Client: The target is the divalent cation tolerance protein from Dokdonia: MMLLNVVAHSAAQAREITIYLLENKFVAQASIGEKELYELNSDHELQGSKQYVIKGISKALLFDTINKKLRKKYQKRMPTLFAEPLIYMDFEQNKEFLERIVKV

The starting antibody Fv, numbered sequentially along each chain, is: VH: EVKLLESGGGLVQPGGSQKLSCAASGFKIEDYDMSWVRQAPGKGLEWIGEILPDDSDTNYTPSLKDKFIISRDNAKNTLYLQMSKVRSEDTALYYCARQIFTYLAYWGQGTTLTVSS VL: DIVMTQAAFSNPVTLGTSASISCRSSKSVEDDDGFNSLYWYLQKPGQSPQLLIYQLSKLHSGVPDRFSSSGSGTDFTLRISRVEAEDVGVYYCAQDIEEPYTFGGGTKLEIK

Predicted complex (target, then binder):
Amino acid sequence: MMLLNVVAHSAAQAREITIYLLENKFVAQASIGEKELYELNSDHELQGSKQYVIKGISKALLFDTINKKLRKKYQKRMPTLFAEPLIYMDFEQNKEFLERIVKV
Amino acid sequence: EVKLLESGGGLVQPGGSQKLSCAASGFKIEDYDMSWVRQAPGKGLEWIGEILPDDSDTNYTPSLKDKFIISRDNAKNTLYLQMSKVRSEDTALYYCARQIFTYLAYWGQGTTLTVSS
Amino acid sequence: DIVMTQAAFSNPVTLGTSASISCRSSKSVEDDDGFNSLYWYLQKPGQSPQLLIYQLSKLHSGVPDRFSSSGSGTDFTLRISRVEAEDVGVYYCAQDIEEPYTFGGGTKLEIK
């Protein structure tokens, strides 16, 4: 199992991607979080911006498929995409989540 | 609730120009891929093209690329189809549609363009 | 461009029986992962098109489960079990595996 991470450029993109992932059963569930990204500008002042982070529970074997689908759709507007391994899960939840994700 | 309303159809002379409008409500048009699709009388559906979010990049059916310009006005939440040098085969019912990802899931009621002979 | 081919008419059907509508593509609409980029739309008389089925076999929200779709690569079939009077209209298949997105010519479903 993997925890899919998608850092969207806007709230609208995050919502669209989340709907897409859920409708295609590429994720069992997903959350959208807002985070502040901080960088130093050319004047060495701290500059913050919003990030919209989707986290979805999925199967690791689906990562390449999801990557291709999002890249084809978004091209220049491709969100940041990566995954984290889920080492352990509750055994009942693991069973339920696998049933809600498309078979590979 | 997502709603799309086309307007600006009517009678146009051959060689003329026309601009169709699609008023959107329930969402910000700037955030989604939007398409134009037409249907000639007694014929099937033909995808004209789309406009993307952000850069306002456009894609067109190649045979229509030089005749049609898709644009939007984010302040008015309105999509446009500019047509030039219209001919009788451009007589059709013109729809706008909002994509969910790549699917044409939301359609307007259409507006009819008639090119007089 | 990918050409989508449909017969213009289905055989007229009796209410409550099943109907089948065929679609063929000039090129495979299956991606490298086995997903088919095939869609079905219904245009009821005097109405705009509505999405019925996306990605070959998935029902759009609000579509009854008496609609189904199957096939692979280049040959596809929409099936309607227990046809109702409200199912009358023109059924279009469509592809979005590559631009331009293309529709079939439409198949008119008629009731006896």

Consultant: Every structure and outcome here comes from computational prediction, with nothing measured in an assay.

Client: The first trial is VH Y103G in CDR-H3. The starting design has no reliable pose, so the tyrosine has no known contacts.

Consultant: That is a predicted loss. The pose stays uncertain with glycine, so contacts cannot explain it.

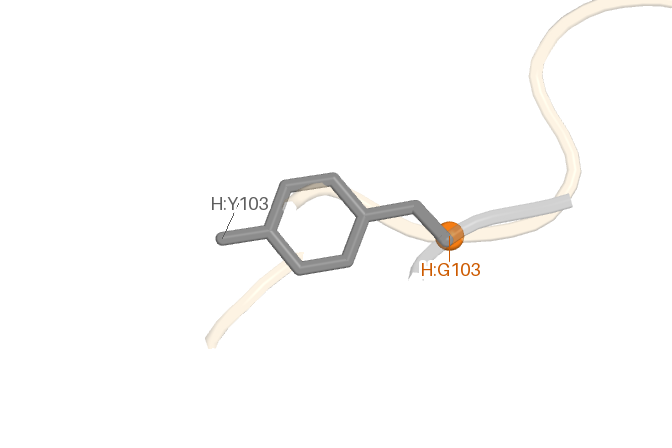
VH Y103G, old side chain gray and new orange, with no target residue (blue in these close-ups) near enough to draw. These views use one predicted model apiece and draw its polar contacts as dashes; the text follows the consensus of the predictions, so the two can differ.

Client: What about VH Y103R at that same position?

Consultant: Arginine is expected to enhance affinity, and this becomes the working design. A pose emerges with a salt bridge to target E23, suggesting that the charge pair helps anchor the loop.

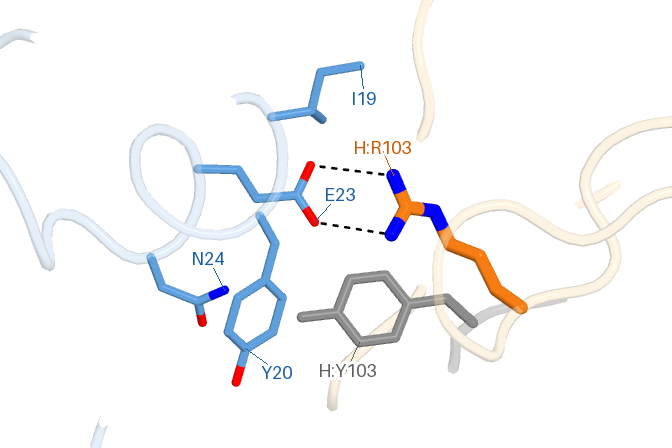
VH Y103R with target I19, Y20, E23 and N24.

Client: Next come VH I100L and VL I97F. VH I100 grazes target E16, and VL I97 makes a backbone hydrogen bond to target K72.

Consultant: The pair gives a predicted gain and is carried forward. Leucine also brushes target I19, while phenylalanine keeps the backbone bond. A better hydrophobic fit is plausible, but neither edit is tested alone.

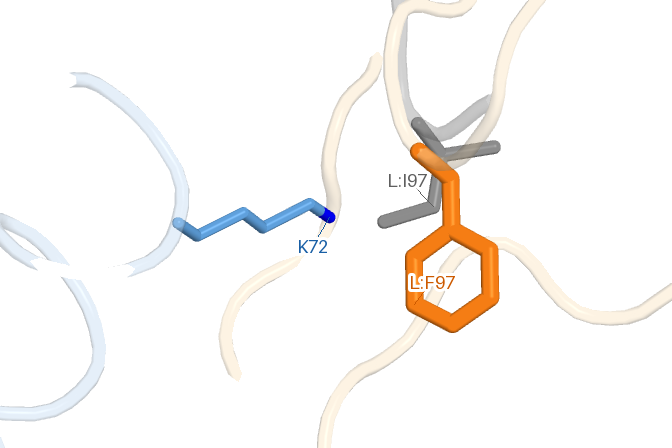
VL I97F with target K72.

Client: Now VH D33F, VL F35H and VL Y54P. On the target, the aspartate forms a salt bridge with K73, the phenylalanine packs against F26 and K69, and the framework tyrosine lies against E23 and hydrogen-bonds to it.

Consultant: This is a poorer predicted binder, and its pose shifts. VH F33 rests on target K73 and Y74, VL H35 on N24 and F26, and VL P54 hardly reaches E23. The new packing probably cannot make up for the lost salt bridge and hydrogen bond.

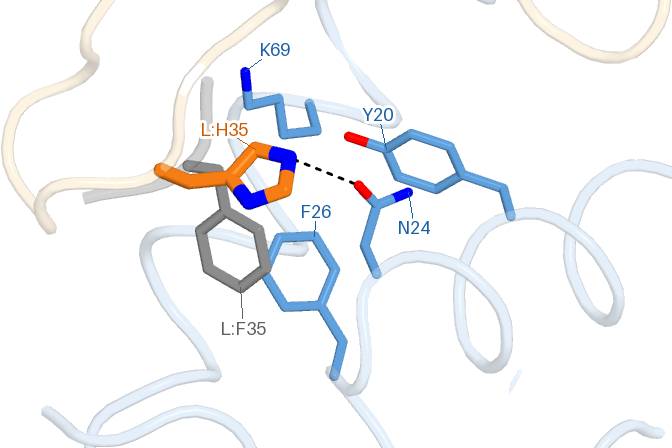
VL F35H with target Y20, N24, F26 and K69.

Client: And VL D31Y, F35A and Y54A? VL D31, in CDR-L1, pairs with target K69, and the two rings cover target F26, K69 and E23.

Consultant: The predicted loss is large, leaving no dependable pose. Removing a charge pair and two aromatic contacts at once likely costs the light chain its hold.

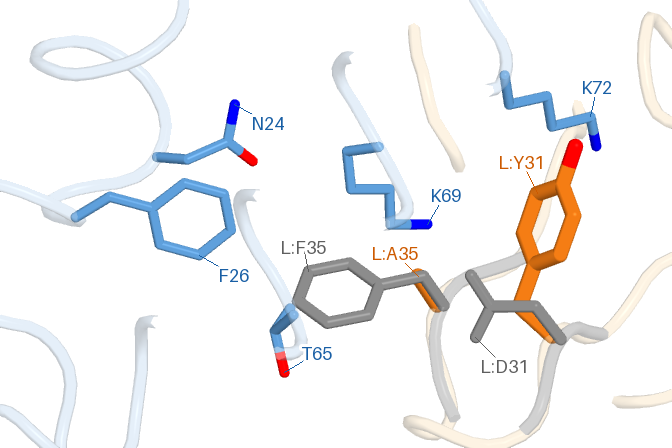
VL D31Y and F35A with target N24, F26, T65, K69 and K72.

Client: Suppose the rings stay, with VL D31Q and D32M. The first aspartate bridges to target K69, and the second just reaches target K68.

Consultant: Expect a much weaker binder, again without a settled pose. Both replacements are neutral, which suggests this lysine-rich patch favors negative charge.

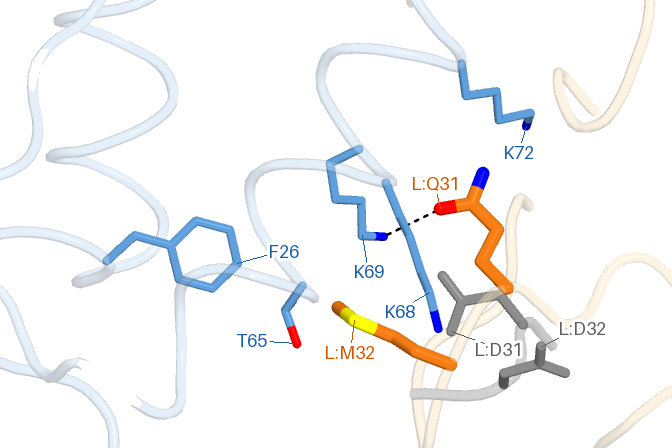
VL D31Q and D32M with target F26, T65, K68, K69 and K72.

Client: What does VH R103Y do, returning to tyrosine where arginine pairs with target E23?

Consultant: It is predicted to destabilize the complex. Tyrosine hydrogen-bonds to E23, and VH L100 settles against target I19, but a neutral bond seems to be worth less here than the salt bridge.

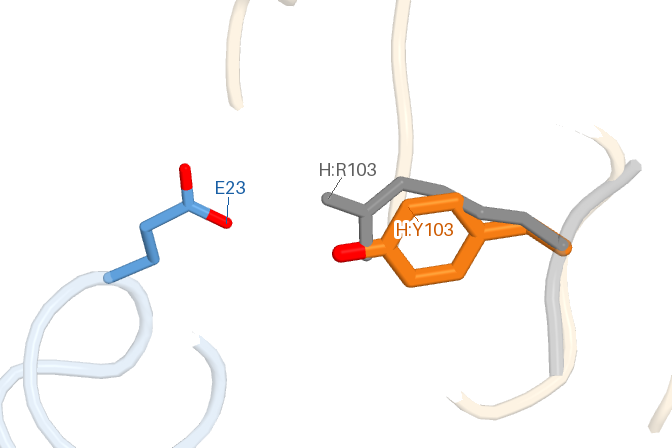
VH R103Y with target E23.

Client: Then VH Q99F, where the glutamine hydrogen-bonds to target K73.

Consultant: The edit is expected to reduce affinity. The ring only skims target E16 and K73 and cannot replace the amide's bond, the likely cost.

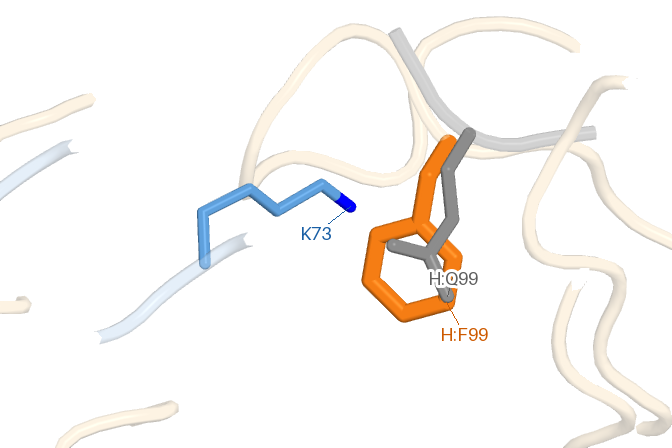
VH Q99F with target K73.

Client: How about VH L100G and F101Y? The leucine lightly touches target E16 and I19. The phenylalanine nestles among target E16, Y20, L70, K73 and Y74, with backbone hydrogen bonds to E16 and K73.

Consultant: Together they bring a large predicted loss, and no pose can be trusted. Glycine may loosen the loop, or the added hydroxyl may fit the pocket badly; the trial cannot separate these.

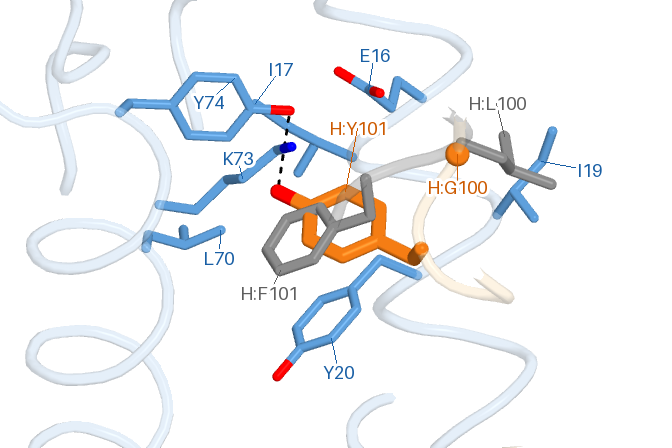
VH L100G and F101Y with target E16, I17, I19, Y20, L70, K73 and Y74.

Client: Next are VH D31F and VL Q55S. The aspartate sits against target A12, and the glutamine hydrogen-bonds to target N24.

Consultant: That makes a far poorer predicted binder. Phenylalanine still meets A12, but serine loses the bond to N24. VH E50 gains a salt bridge to target K73, while VH D57 loses one to K76 and VH D33 comes near the like-charged target E16. Those lost bonds and that repulsion may be responsible.

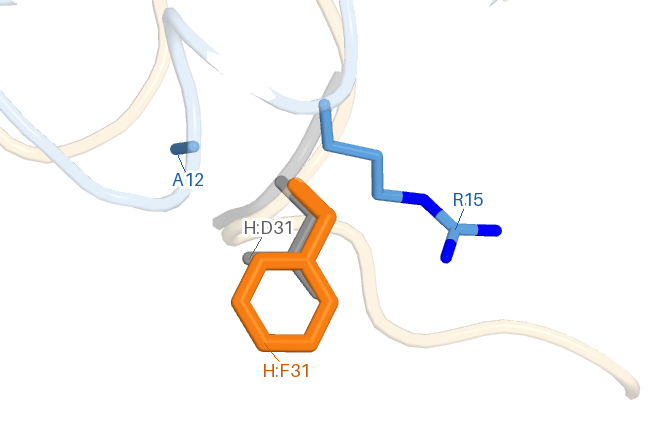
VH D31F with target A12 and R15.

Client: What of VH D33G and VL Y54D, whose old side chains bond to target K73 and E23, respectively?

Consultant: They are expected to reduce affinity sharply. Neither new residue keeps a lasting contact. Glycine cannot pair with the lysine, and aspartate is probably repelled by the glutamate.

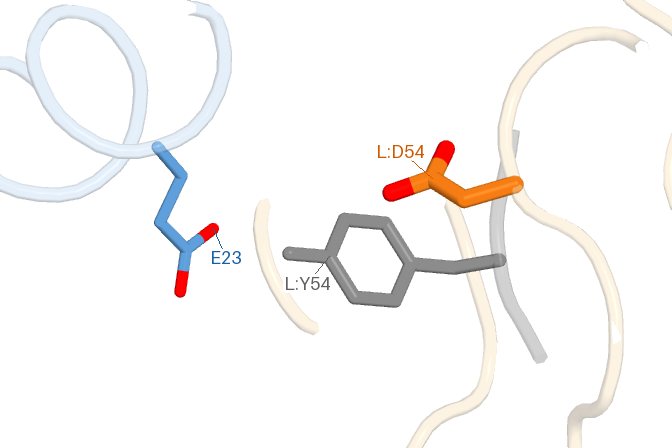
VL Y54D with target E23.

Client: Now VH F101R, VL Q55R and VL F97E. These replace the ring in the pocket by target Y20, the hydrogen-bond partner of target N24, and the residue whose backbone holds target K72.

Consultant: The set is predicted to destabilize the complex severely, with no clear pose. Arginine in a largely hydrophobic pocket beside target K73 is a plausible cause, though the other edits may contribute.

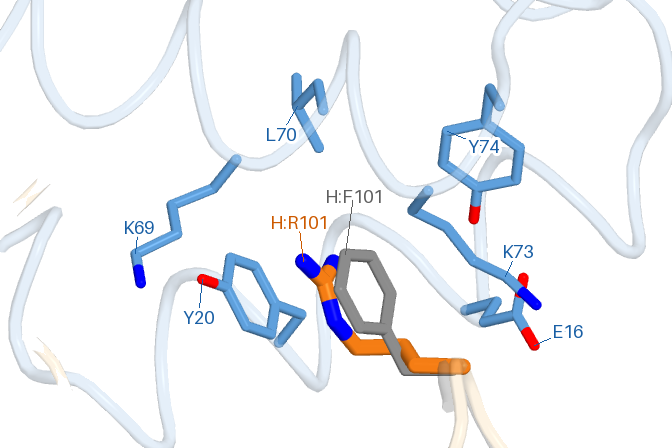
VH F101R with target E16, Y20, K69, L70, K73 and Y74.

Client: And VH D33R, VL D31R and VL F35A? The aspartates pair with target K73 and K69, and the ring lies on target F26 and K69.

Consultant: Another large predicted loss, with the pose unresolved. The arginines would face lysines, presumably turning attraction into repulsion, while alanine gives up the packing.

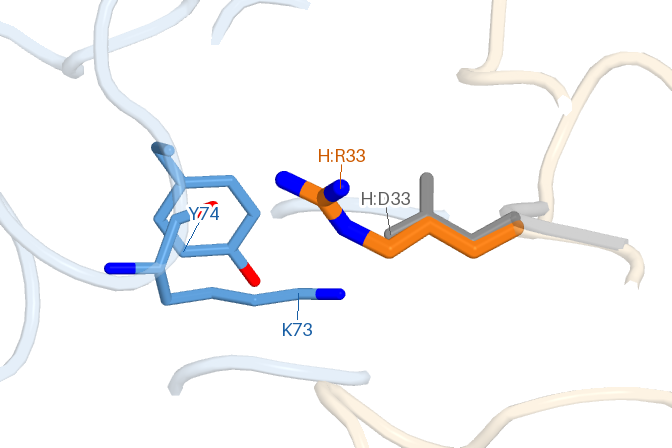
VH D33R with target K73 and Y74.

Client: Then VH D54R and T102N. The aspartate, in CDR-H2, forms a salt bridge with target R77, and the threonine grazes target K73.

Consultant: This is expected to be a stronger binder and becomes the working design. Arginine gives up the bridge and just brushes target H9, but asparagine hydrogen-bonds to K73, as VH F101's backbone lets go of it. VL D33 trades a hydrogen bond with target T65 for a salt bridge and packing with K69. The new lysine contacts may outweigh the losses, though neither edit can be credited separately.

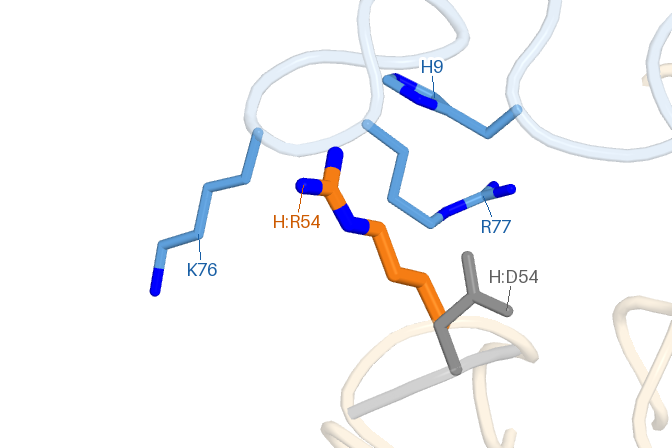
VH D54R with target H9, K76 and R77.

Client: What about VH D31V, P53Q and F101W? The old residues pack against target A12, target R77 and the Y20 pocket, respectively.

Consultant: The result is a predicted loss. Glutamine meets target A12 and hydrogen-bonds to E16, and tryptophan extends to target I17 but loses the backbone bond to E16. Valine hardly touches A12, VH Y32 leaves it, and VL D33 releases target K69. The bigger ring may disturb the surrounding fit, but it is not isolated.

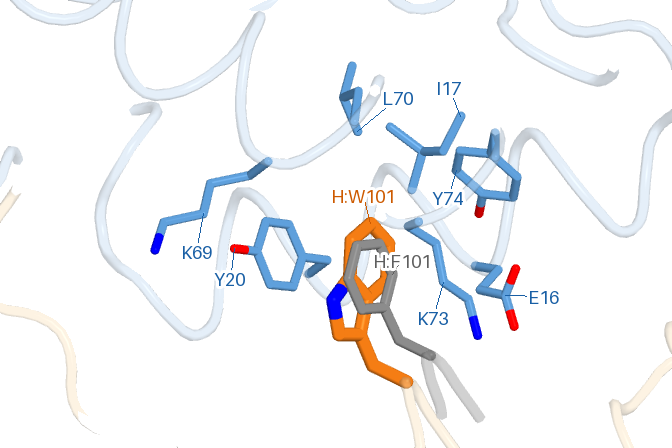
VH F101W with target E16, I17, Y20, K69, L70, K73 and Y74.

Client: Next, VH D31K and R103N, replacing the contact with target A12 and the salt bridge to target E23.

Consultant: The variant is a much poorer predicted binder, lacking a credible pose. Losing the E23 charge pair fits the earlier results at VH 103, and lysine near target R15 might add repulsion.

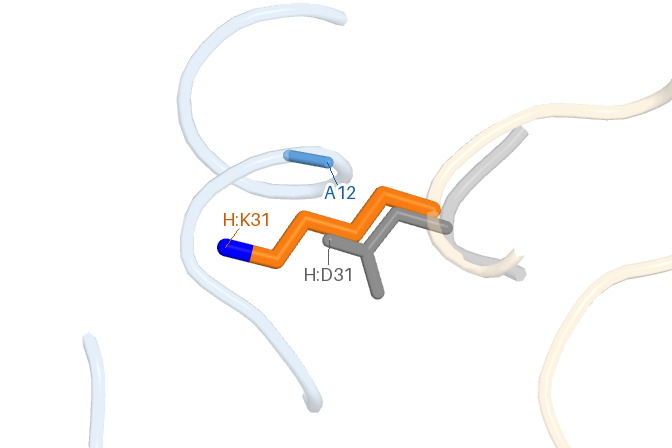
VH D31K with target A12.

Client: And VH P53D, VH A105L and VL Y101F? The proline rests on target R77, while the other two have no consistent target contact.

Consultant: These edits are predicted to stabilize the complex and are kept. Aspartate hydrogen-bonds to target H9 and forms a salt bridge with R77, which VH L52 now packs against. The other two still make no steady contact. Restoring an acid beside R77 is the likeliest reason, although indirect effects remain possible.

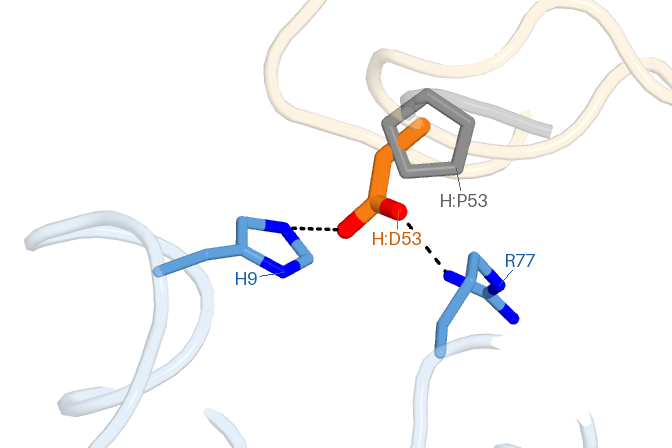
VH P53D with target H9 and R77.

Client: Which design is best overall?

Consultant: That last one, with VH P53D, D54R, I100L, T102N, Y103R and A105L, plus VL I97F and Y101F. It is a large predicted gain over the start, with moderate confidence in the interface. Its sequence is: VH: EVKLLESGGGLVQPGGSQKLSCAASGFKIEDYDMSWVRQAPGKGLEWIGEILDRDSDTNYTPSLKDKFIISRDNAKNTLYLQMSKVRSEDTALYYCARQLFNRLLYWGQGTTLTVSS VL: DIVMTQAAFSNPVTLGTSASISCRSSKSVEDDDGFNSLYWYLQKPGQSPQLLIYQLSKLHSGVPDRFSSSGSGTDFTLRISRVEAEDVGVYYCAQDFEEPFTFGGGTKLEIK

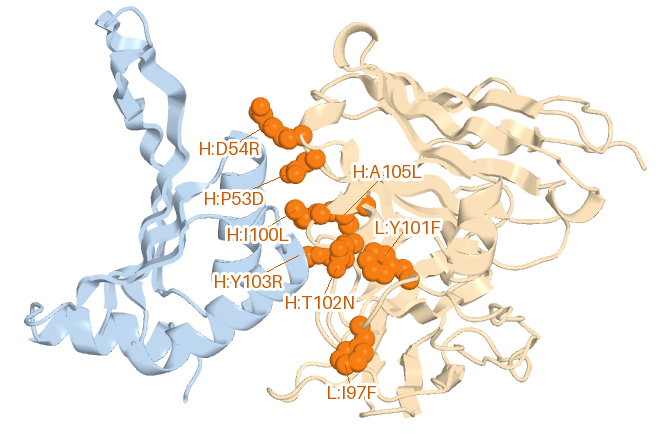
The final complex, target pale blue and binder pale orange, with side chains changed from the start as orange spheres.

Client: So what does this target want from a binder?

Consultant: The predictions favor an aromatic core surrounded by matched charges. VH F101 fills the pocket around target Y20, L70 and Y74, with VH L100 on I19 and VL F35 on F26. Acids face the target's basic residues: VL D31 and D33 at K69, VL D33 also at K68, VH D33 at K73 and R77, VH D53 at R77, and VH D57 at K76.

Target E23 favors arginine at VH 103, the best-isolated preference, with VL Y54 alongside. Amides suit VH 99 and 102 near target K73, and VL 55 at target N24.

The predictions argue against neutralizing or reversing the acids at VH 33 and VL 31, placing an acid beside target E23, and trading hydrogen bonds for bulk. Replacing VH F101, VL F35 or VL Y54 also fares poorly, though those warnings rest on combined edits.